# Shaping a minibinder to the strands of galectin

A tryptophan sits in a loop of the target, galectin, between two strands that offer backbone hydrogen bonds and a mix of greasy and charged side chains. An 82-residue minibinder is modelled against this site. All structures and binding outcomes here are computed, with no affinity measurements behind them.

Target sequence, possibly a single domain: MASRFVLVKADVHCSWSKAPPRYRVYVNDELFAERTWIWRDVYLEENLQITADVGDYVISFHLIKPHRAELRVENVRVDIGPGHIVNGSTLRITE

Starting binder: ELEAELKRVRDDDDDDDYTFDYVVIKHNGTPLAVISIIRRSSKLRTFFDRFVLRNGGLVVYSNGDRIEVELPDGSRAVIPLR

Modelled complex:
């Protein structure tokens, strides 16, 4: 099977009060990115550049040691490449 | 005006297969971003990492060799990691 390139975008919002929280992005069980959220009044557009064979890949976002911080992820989508999002969080790479 | 301080960190204690370097990007002494550089140990991801701050205008691109930053005013900087 040949690998395919897909660009997955997601809109991330984070609220926090005392210390900047960290969050991680996983593709299945593999860590793809970690962000330290030092900002206020912005949201972050993830640009996940994924090269993988045809199949299903769960994309997940986890706030680390959240202590009253909250993370909200919206609009997980394929911007480029042969795939689409199933059930809001699974990347299905086709052909 | 743009400064980058690379802090090569011993392994994060909540990581299995990953090591991190942290880069603090500052503009005139004010932190703009803290970038985690994840060393690759996976076949699923590329060696490129990119994000955009909406309503802030900051664009950050990173790989194992460099970080590129575009500021809200359109100015750009390249910060080598090697």
């Amino acid at each position: 099977m040949a690998s395919r390139f897909v660009l997955v975008k997601a809109d991330v919002h984070c609220s926090w009060s005392k210390a900047p929280p960290r969050y991680r992005v996983y593709v299945n069980d593999e860590l793809f990115a970690e962000r330290t959220w030092i900002w206020r009044d912005v949201y972050l557009e993830e640009n996940l550049q994924i090269t993988a064979d045809v199949g299903d890949y769960v994309i997940s976002f986890h706030l680390i040691k959240p202590h009253r911080a909250e993370l909200r992820v919206e609009n997980v989508r394929v911007d480029i490449g042969p795939g689409h999002i199933v059930n809001g969080s699974t990347l299905r790479i086709t052909e | 005006e743009l400064e980058a301080e690379l802090k090569r960190v011993r392994d994060d204690d909540d990581d299995d297969d990953y090591t991190f370097d942290y880069v603090v990007i500052k503009h005139n002494g004010t932190p703009l971003a803290v970038i985690s550089i994840i060393r690759r140990s996976s076949k699923l991801r590329t060696f490129f990492d990119r994000f955009v701050l909406r309503n802030g205008g900051l664009v950050v691109y990173s790989n194992g060799d460099r970080i590129e930053v575009e500021l809200p005013d359109g100015s750009r900087a390249v910060i080598p990691l090697r």

At the start, the binder's fourth strand pairs with the target from Tyr43 to Asn47, placing binder Phe51 and Leu53 against that tryptophan, Trp39. Its second and third strands cover target Leu31 and Glu34. Each trial alters the current lead, the best design so far, and all substitutions are in the binder.

## Ser36Val and Phe48Ile

Is the Ser36Val, Phe48Ile variant affinity-enhancing, affinity-reducing or neutral? It is predicted to enhance affinity, and it becomes the current lead.

In the third strand, Ser36 hydrogen-bonds to target Glu34. Valine gives up that bond but still rests against the glutamate, and its branched side chain suits a strand. In the nearby loop, Ile48 settles against target Gln49, which the phenylalanine only grazes. Better strand stability or closer fit could explain the gain, but neither substitution is tested alone.

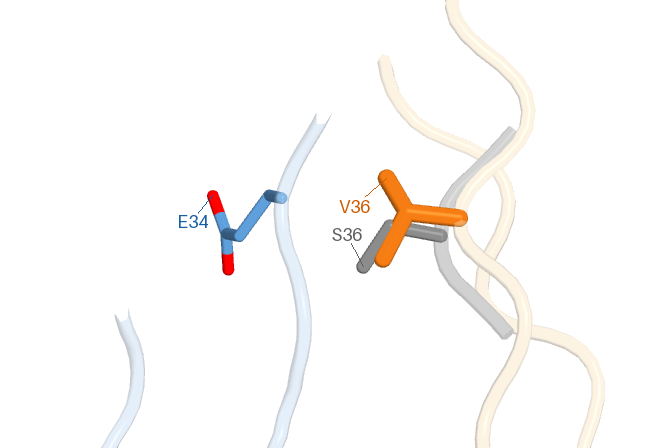
Ser36Val beside target Glu34, with the old side chain gray, the new one orange and target residues blue. Dashes in these pictures mark polar contacts in a single prediction; a bond that most other predictions lack is treated as absent in the text.

## Leu44Met and Leu53Asn

Does the binder attach better after Leu44Met and Leu53Asn? No, it is predicted to attach far less well.

In the current lead, loop residue Leu44 nestles against target Phe32, Ala52 and Tyr57, while Leu53 covers target Trp39 and Leu44. The variant cannot be placed reliably. Methionine is more flexible than leucine and asparagine is polar, so both hydrophobic patches may suffer.

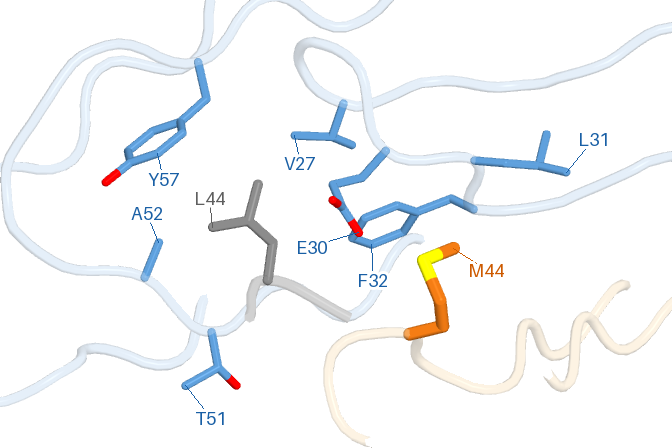
Leu44Met overlaid on the current lead's pose, near target Phe32, Ala52 and Tyr57.

## Phe20Leu, Arg50Glu and Leu58Ile

Is the variant with Phe20Leu, Arg50Glu and Leu58Ile a poorer binder than the current lead? Yes, it is expected to be much poorer.

Binder Phe20, in the second strand, lies against target Arg24 and Leu31. Arg50, in the fourth, hydrogen-bonds to target Asn47, and Leu58 has no consistent partner. No dependable binding mode emerges. Reversing the charge at position 50 may be unfavorable near target Glu45 and Glu46, though the causes cannot be separated.

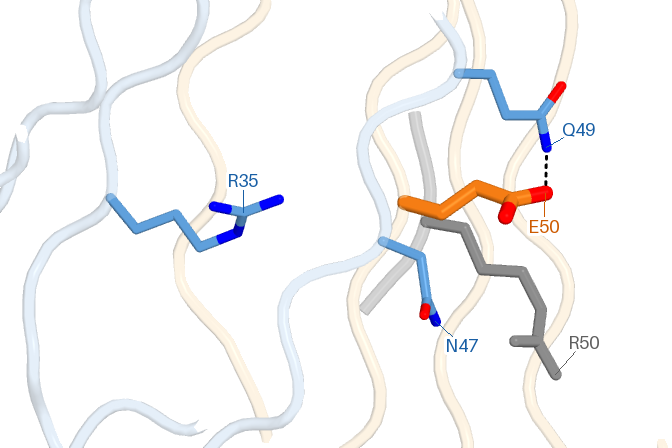
Arg50Glu with target Arg35, Asn47 and Gln49.

## Pro31Trp, Ser42Thr and Phe51Trp

What do Pro31Trp, Ser42Thr and Phe51Trp do to the strength of the complex? They weaken it greatly in the prediction.

Binder Pro31 skims target Ile38, Ser42 hydrogen-bonds to target Glu30, and Phe51 fits among target Arg35, Trp39 and Leu44. The variant's position is uncertain. Threonine retains a hydroxyl, but the tryptophans add considerable bulk, perhaps more than the space around position 51 allows.

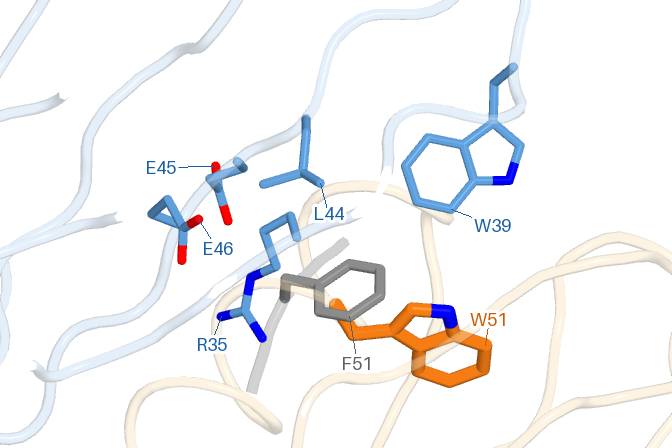
Phe51Trp overlaid on the current lead's pose, among target Arg35, Trp39 and Leu44.

## Leu32Phe, Val36Asn and Arg45Phe

Do Leu32Phe, Val36Asn and Arg45Phe rate as positive, negative or null for affinity? Strongly negative, by prediction.

Binder Phe32 keeps the backbone hydrogen bond to target Trp39, and Asn36 still touches target Glu34. Phe45 spreads over target Glu30, Phe32 and Ile50 but loses the arginine's bond to the target backbone. Binder Tyr22 also loses its bond to Glu34, and binder Leu44 leaves target Phe32 and Ala52. The new aromatic contact apparently fails to offset these losses.

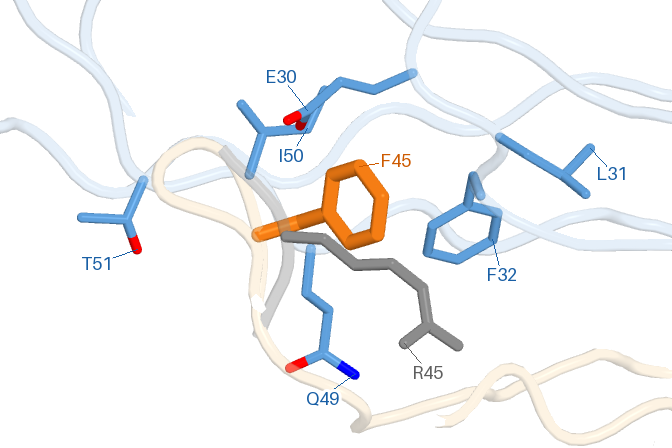
Arg45Phe with target Glu30, Phe32 and Ile50.

## Phe20Tyr, Leu44Phe and Asp49Glu

How should Phe20Tyr, Leu44Phe and Asp49Glu together be classified? As sharply reducing predicted affinity.

The variant has no trustworthy placement. Tyr20 brings a hydroxyl toward target Leu31, and Phe44 puts a rigid ring where leucine fits against target Phe32. Glu49 lengthens an acid that forms a salt bridge with target Arg35 but also lies near target Glu46. Even these conservative changes could upset the fit.

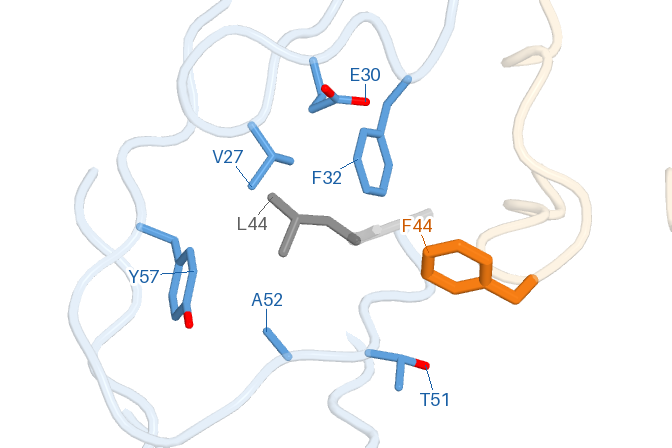
Leu44Phe overlaid on the current lead's pose, near target Phe32, Ala52 and Tyr57.

## Phe20Tyr, Pro31Ser and Leu44Tyr

With Phe20Tyr, Pro31Ser and Leu44Tyr, does the binder hold on better? No, its modelled hold is far weaker.

The binding arrangement is unresolved. Serine removes proline's backbone constraint beside target Ile38, while both tyrosines bring hydroxyls to partly greasy surfaces. The target patch around binder position 44 may prefer leucine's shape, although Phe20Tyr accompanies both aromatic replacements.

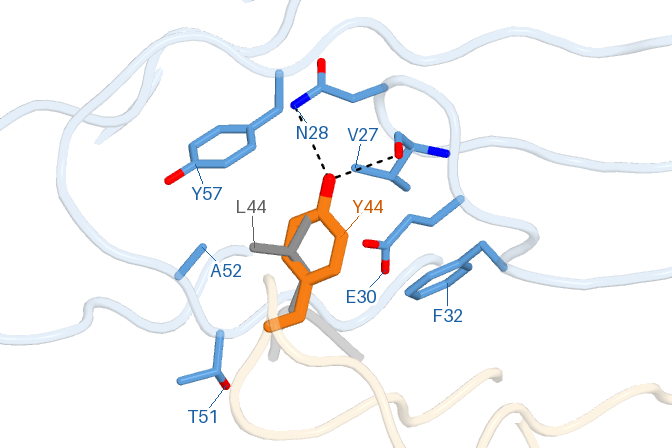
Leu44Tyr with target Phe32, Thr51, Ala52 and Tyr57.

## Tyr18Ser and Ser42Arg

Do Tyr18Ser and Ser42Arg make a poorer binder than the current lead? Yes, a far poorer one is predicted.

Serine removes the second-strand ring that leans on target Leu31. Arginine replaces the small loop residue that hydrogen-bonds to target Glu30. Although its charge complements that glutamate, no convincing complex results, and the contacts do not show which change is responsible.

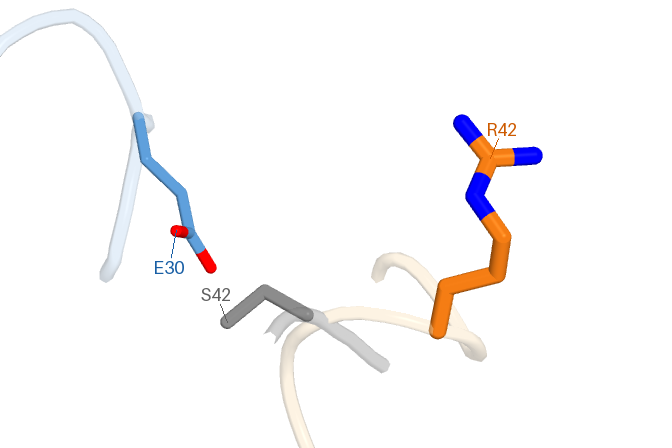
Ser42Arg beside target Glu30.

## Tyr22Glu and Val52Ser

How do Tyr22Glu and Val52Ser affect the strength of the complex? Its computed strength hardly changes, and the current lead stays.

Binder Glu22 loses tyrosine's hydrogen bond to target Glu34 and only brushes target Thr36. Binder Tyr18 takes over that bond, and Asp11 gains a salt bridge to target Arg22, perhaps compensating as Tyr18 and Phe20 leave target Leu31. Ser52 still pairs with target Glu45 through its backbone, which does not require valine.

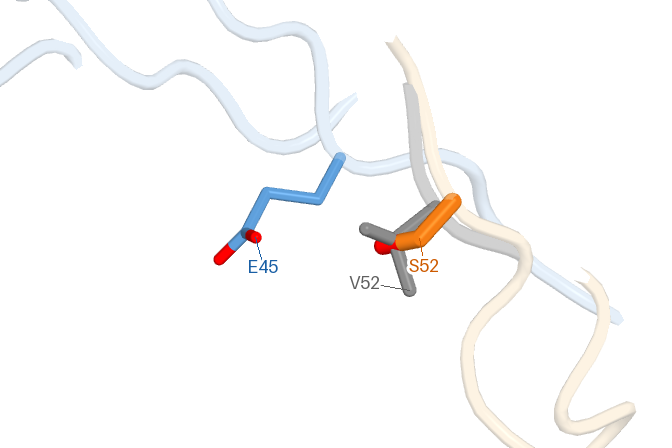
Val52Ser beside target Glu45.

## Tyr18Arg, Val36Thr and Arg50Glu

Are Tyr18Arg, Val36Thr and Arg50Glu positive, negative or null for predicted affinity? Negative, most likely.

Binder Thr36 adds hydrogen bonds to target Glu34, and Glu50 preserves the contacts with target Asn47. However, Arg18 trades contact with target Leu31 for a place near the positive charges of target Arg22 and Arg24. Binder Tyr22 loses its bond to Glu34, and binder Leu44 its backbone bond to target Thr51. Repulsion and lost contacts plausibly outweigh the gains.

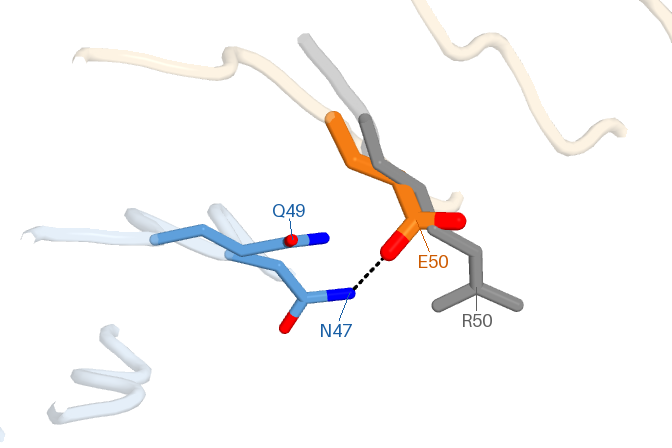
Arg50Glu with target Asn47 and Gln49.

## Pro31Leu and Leu44Gln

Do Pro31Leu and Leu44Gln enhance affinity, reduce it or leave it alone? They are predicted to reduce it severely.

The variant finds no well-defined seat. Leu31 frees the binder backbone near target Ile38, and Gln44 brings a polar amide to target Phe32, Ala52 and Tyr57. Every replacement of binder Leu44 so far accompanies a large loss, suggesting that both shape and greasiness matter.

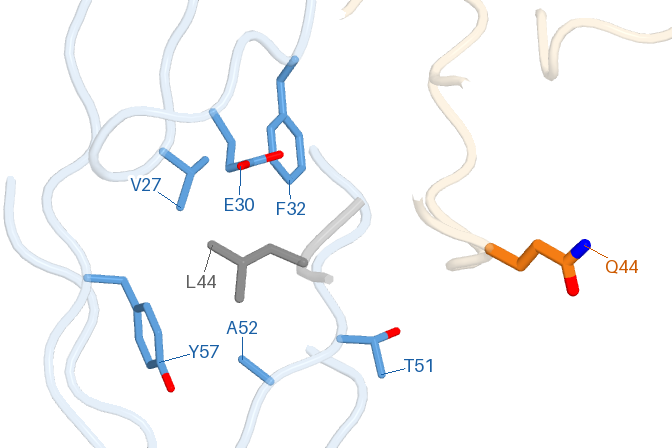
Leu44Gln overlaid on the current lead's pose, near target Phe32, Ala52 and Tyr57.

## Pro31Phe and Lys43Phe

Is attachment better after Pro31Phe and Lys43Phe? No, it is expected to be much worse.

Binder Pro31 barely reaches target Ile38, and loop residue Lys43 only skirts target Glu30 and Thr51. Such light contacts do not explain why the variant cannot be positioned with confidence. Proline may help shape the binder, since large and small replacements alike appear in much weaker designs.

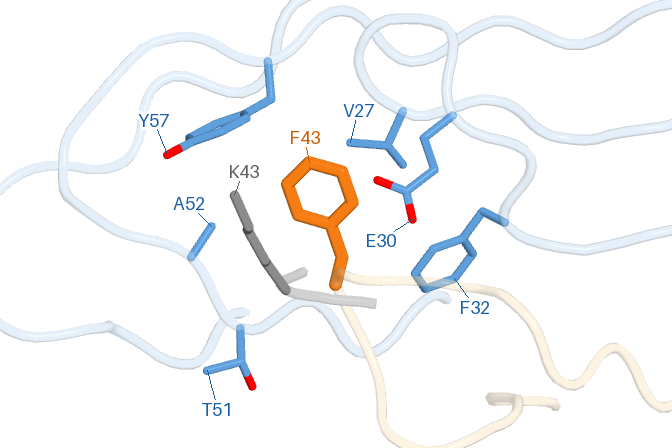
Lys43Phe with target Glu30, Phe32 and Thr51.

## Thr46Gly and Arg50Glu

Is the Thr46Gly, Arg50Glu variant a poorer binder than the current lead? Yes, by a wide predicted margin.

Binder Thr46 makes only glancing contact with target Gln49 and Thr51, but glycine could loosen the loop leading into the fourth strand. Glu50 again reverses a charge opposite target Asn47. Either change might contribute to the lack of a settled binding mode.

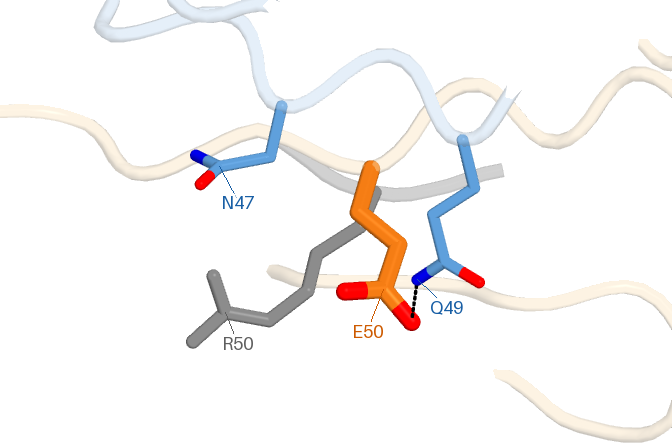
Arg50Glu next to target Asn47 and Gln49.

## Phe20Leu, Arg50Glu and Val52Ser

What do Phe20Leu, Arg50Glu and Val52Ser do to the complex? They weaken it substantially, according to the prediction.

Leu20 offers less surface to target Arg24 and Leu31, while Glu50 and Ser52 alter the strand paired with target Asn47 and Glu45. No reliable arrangement appears. Ser52 is tolerated alongside Tyr22Glu, whereas every Glu50 variant falls behind, making the charge reversal a reasonable suspect.

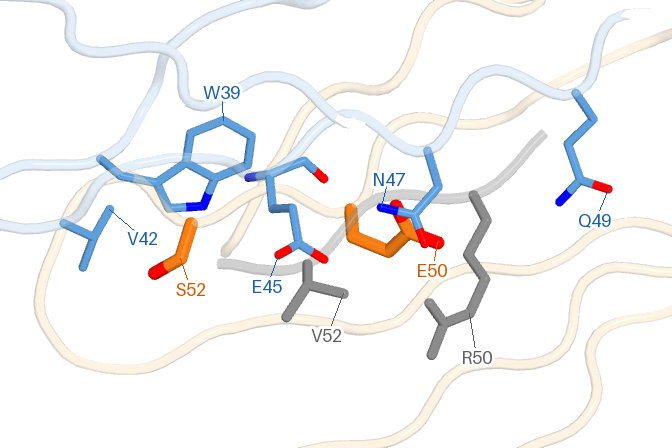
Arg50Glu and Val52Ser overlaid on the current lead's pose, near target Glu45 and Asn47.

## Phe20Leu and Phe51Tyr

How do Phe20Leu and Phe51Tyr rate for affinity? Heavily negative in the model.

The variant's placement is doubtful. Besides shrinking the side chain over target Leu31, it adds a hydroxyl among target Arg35, Trp39 and Leu44. As with tryptophan at binder position 51, a larger, more polar ring may fit poorly, though Leu20 clouds the comparison.

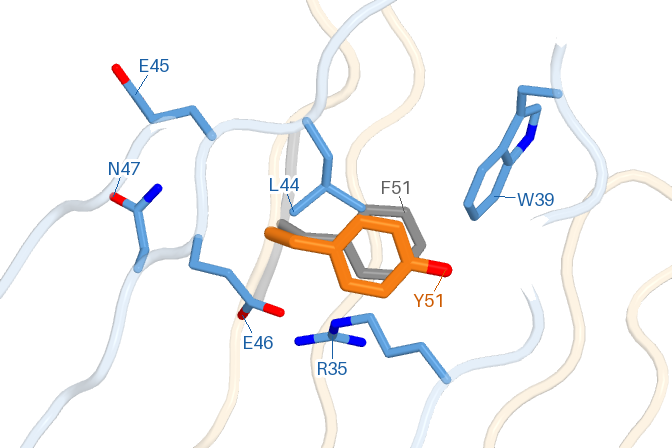
Phe51Tyr among target Arg35, Trp39 and Leu44.

## Tyr22Phe and Ile38Tyr

Is the pair Tyr22Phe and Ile38Tyr enhancing, reducing or neutral? It greatly reduces predicted affinity.

Phe22 lacks the hydroxyl that bonds to target Glu34, and Tyr38 enlarges a third-strand residue seated on target Leu31 and Ala33. The model cannot settle on a complex. Because the Tyr22Glu variant loses that bond at little net cost, crowding by Tyr38 seems the likelier cause.

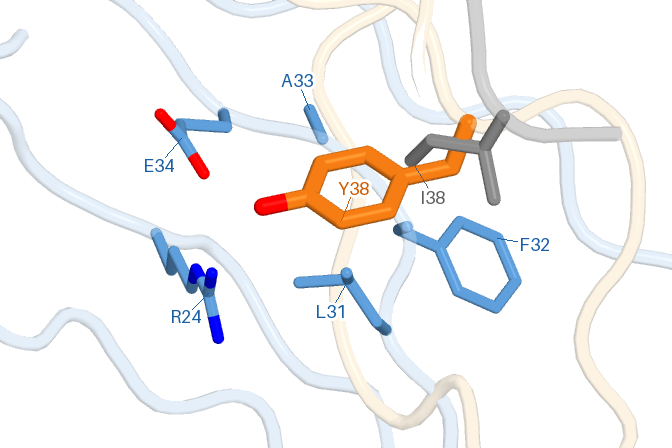
Ile38Tyr overlaid on the current lead's pose, near target Leu31, Phe32 and Ala33.

## Phe20Leu, Ile35Phe and Thr46Ile

Does the binder attach better after Phe20Leu, Ile35Phe and Thr46Ile? Yes, it is predicted to attach better, and this variant becomes the current lead.

The new side chains do little directly. Leu20 just reaches target Arg24 and Leu31, Phe35 grazes target Glu34 and Arg35, and Ile46 has no lasting contact. Although binder Arg45 loses its bond to the target backbone, binder Val34 and Val36 gain backbone hydrogen bonds with target Thr36 and Glu34. The gain may come from this closer strand pairing, with no single substitution isolated. Leu20 is evidently acceptable in this company.

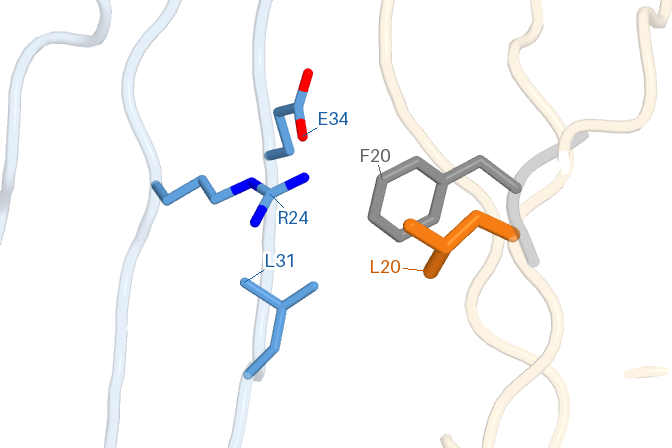
Phe20Leu with target Arg24, Leu31 and Glu34.

## Ile38Val and Val52Ser

Do Ile38Val and Val52Ser give a poorer binder than the current lead? Yes, the prediction is poorer, so they are set aside.

Binder Ile38 now touches target Leu31 and Phe32, but the shorter valine reaches only Leu31. Ser52 retains its backbone bond to target Glu45. Binder Asp11 and Arg54 lose salt bridges to target Arg24 and Glu45, and new contacts from binder Phe35 and Arg40 apparently do not make up the difference.

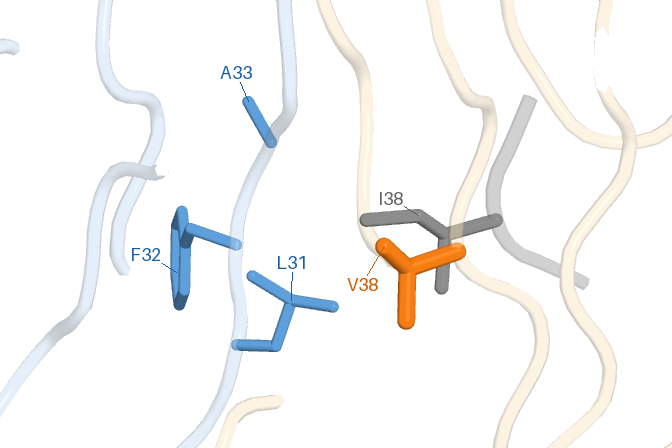
Ile38Val with target Leu31, Phe32 and Ala33.

## What this target wants

The best design carries Phe20Leu, Ile35Phe, Ser36Val, Thr46Ile and Phe48Ile. It has a confidently modelled interface and is predicted to bind far better than the starting binder.

Final binder: ELEAELKRVRDDDDDDDYTLDYVVIKHNGTPLAVFVIIRRSSKLRIFIDRFVLRNGGLVVYSNGDRIEVELPDGSRAVIPLR

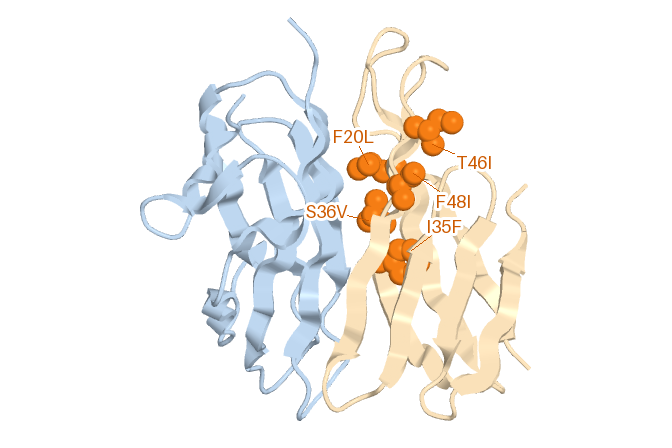
The whole final complex, with the target pale blue, the binder pale orange and side chains that differ from the start as orange spheres.

The predictions favor backbone pairing along two target strands. Binder Val34 and Val36 pair with target Thr36 and Glu34, while binder Arg50, Val52 and Arg54 pair with target Asn47, Glu45 and Tyr43. Strand-friendly side chains such as valine suit this arrangement.

They also favor closely fitted hydrophobic residues: binder Phe51 and Leu53 against target Trp39 and Leu44, binder Ile38 over target Leu31 and Phe32, and binder Ile48 against target Gln49. Around these, complementary charges join binder Asp11, Arg40, Asp49 and Arg54 to target Arg24, Glu30, Arg35 and Glu45, respectively. Binder Tyr22 supplies a hydrogen bond to target Glu34, though a neighbor can take over.

The computed outcomes argue against larger rings at binder positions 38 and 51, a shorter side chain at 38, a polar one at 53, glutamate at 50, and positive charge near target Arg22 and Arg24. They also favor keeping binder Pro31 and Leu44, although neither is a steady contact in the final model. Since every trial combines substitutions, these preferences remain inferences.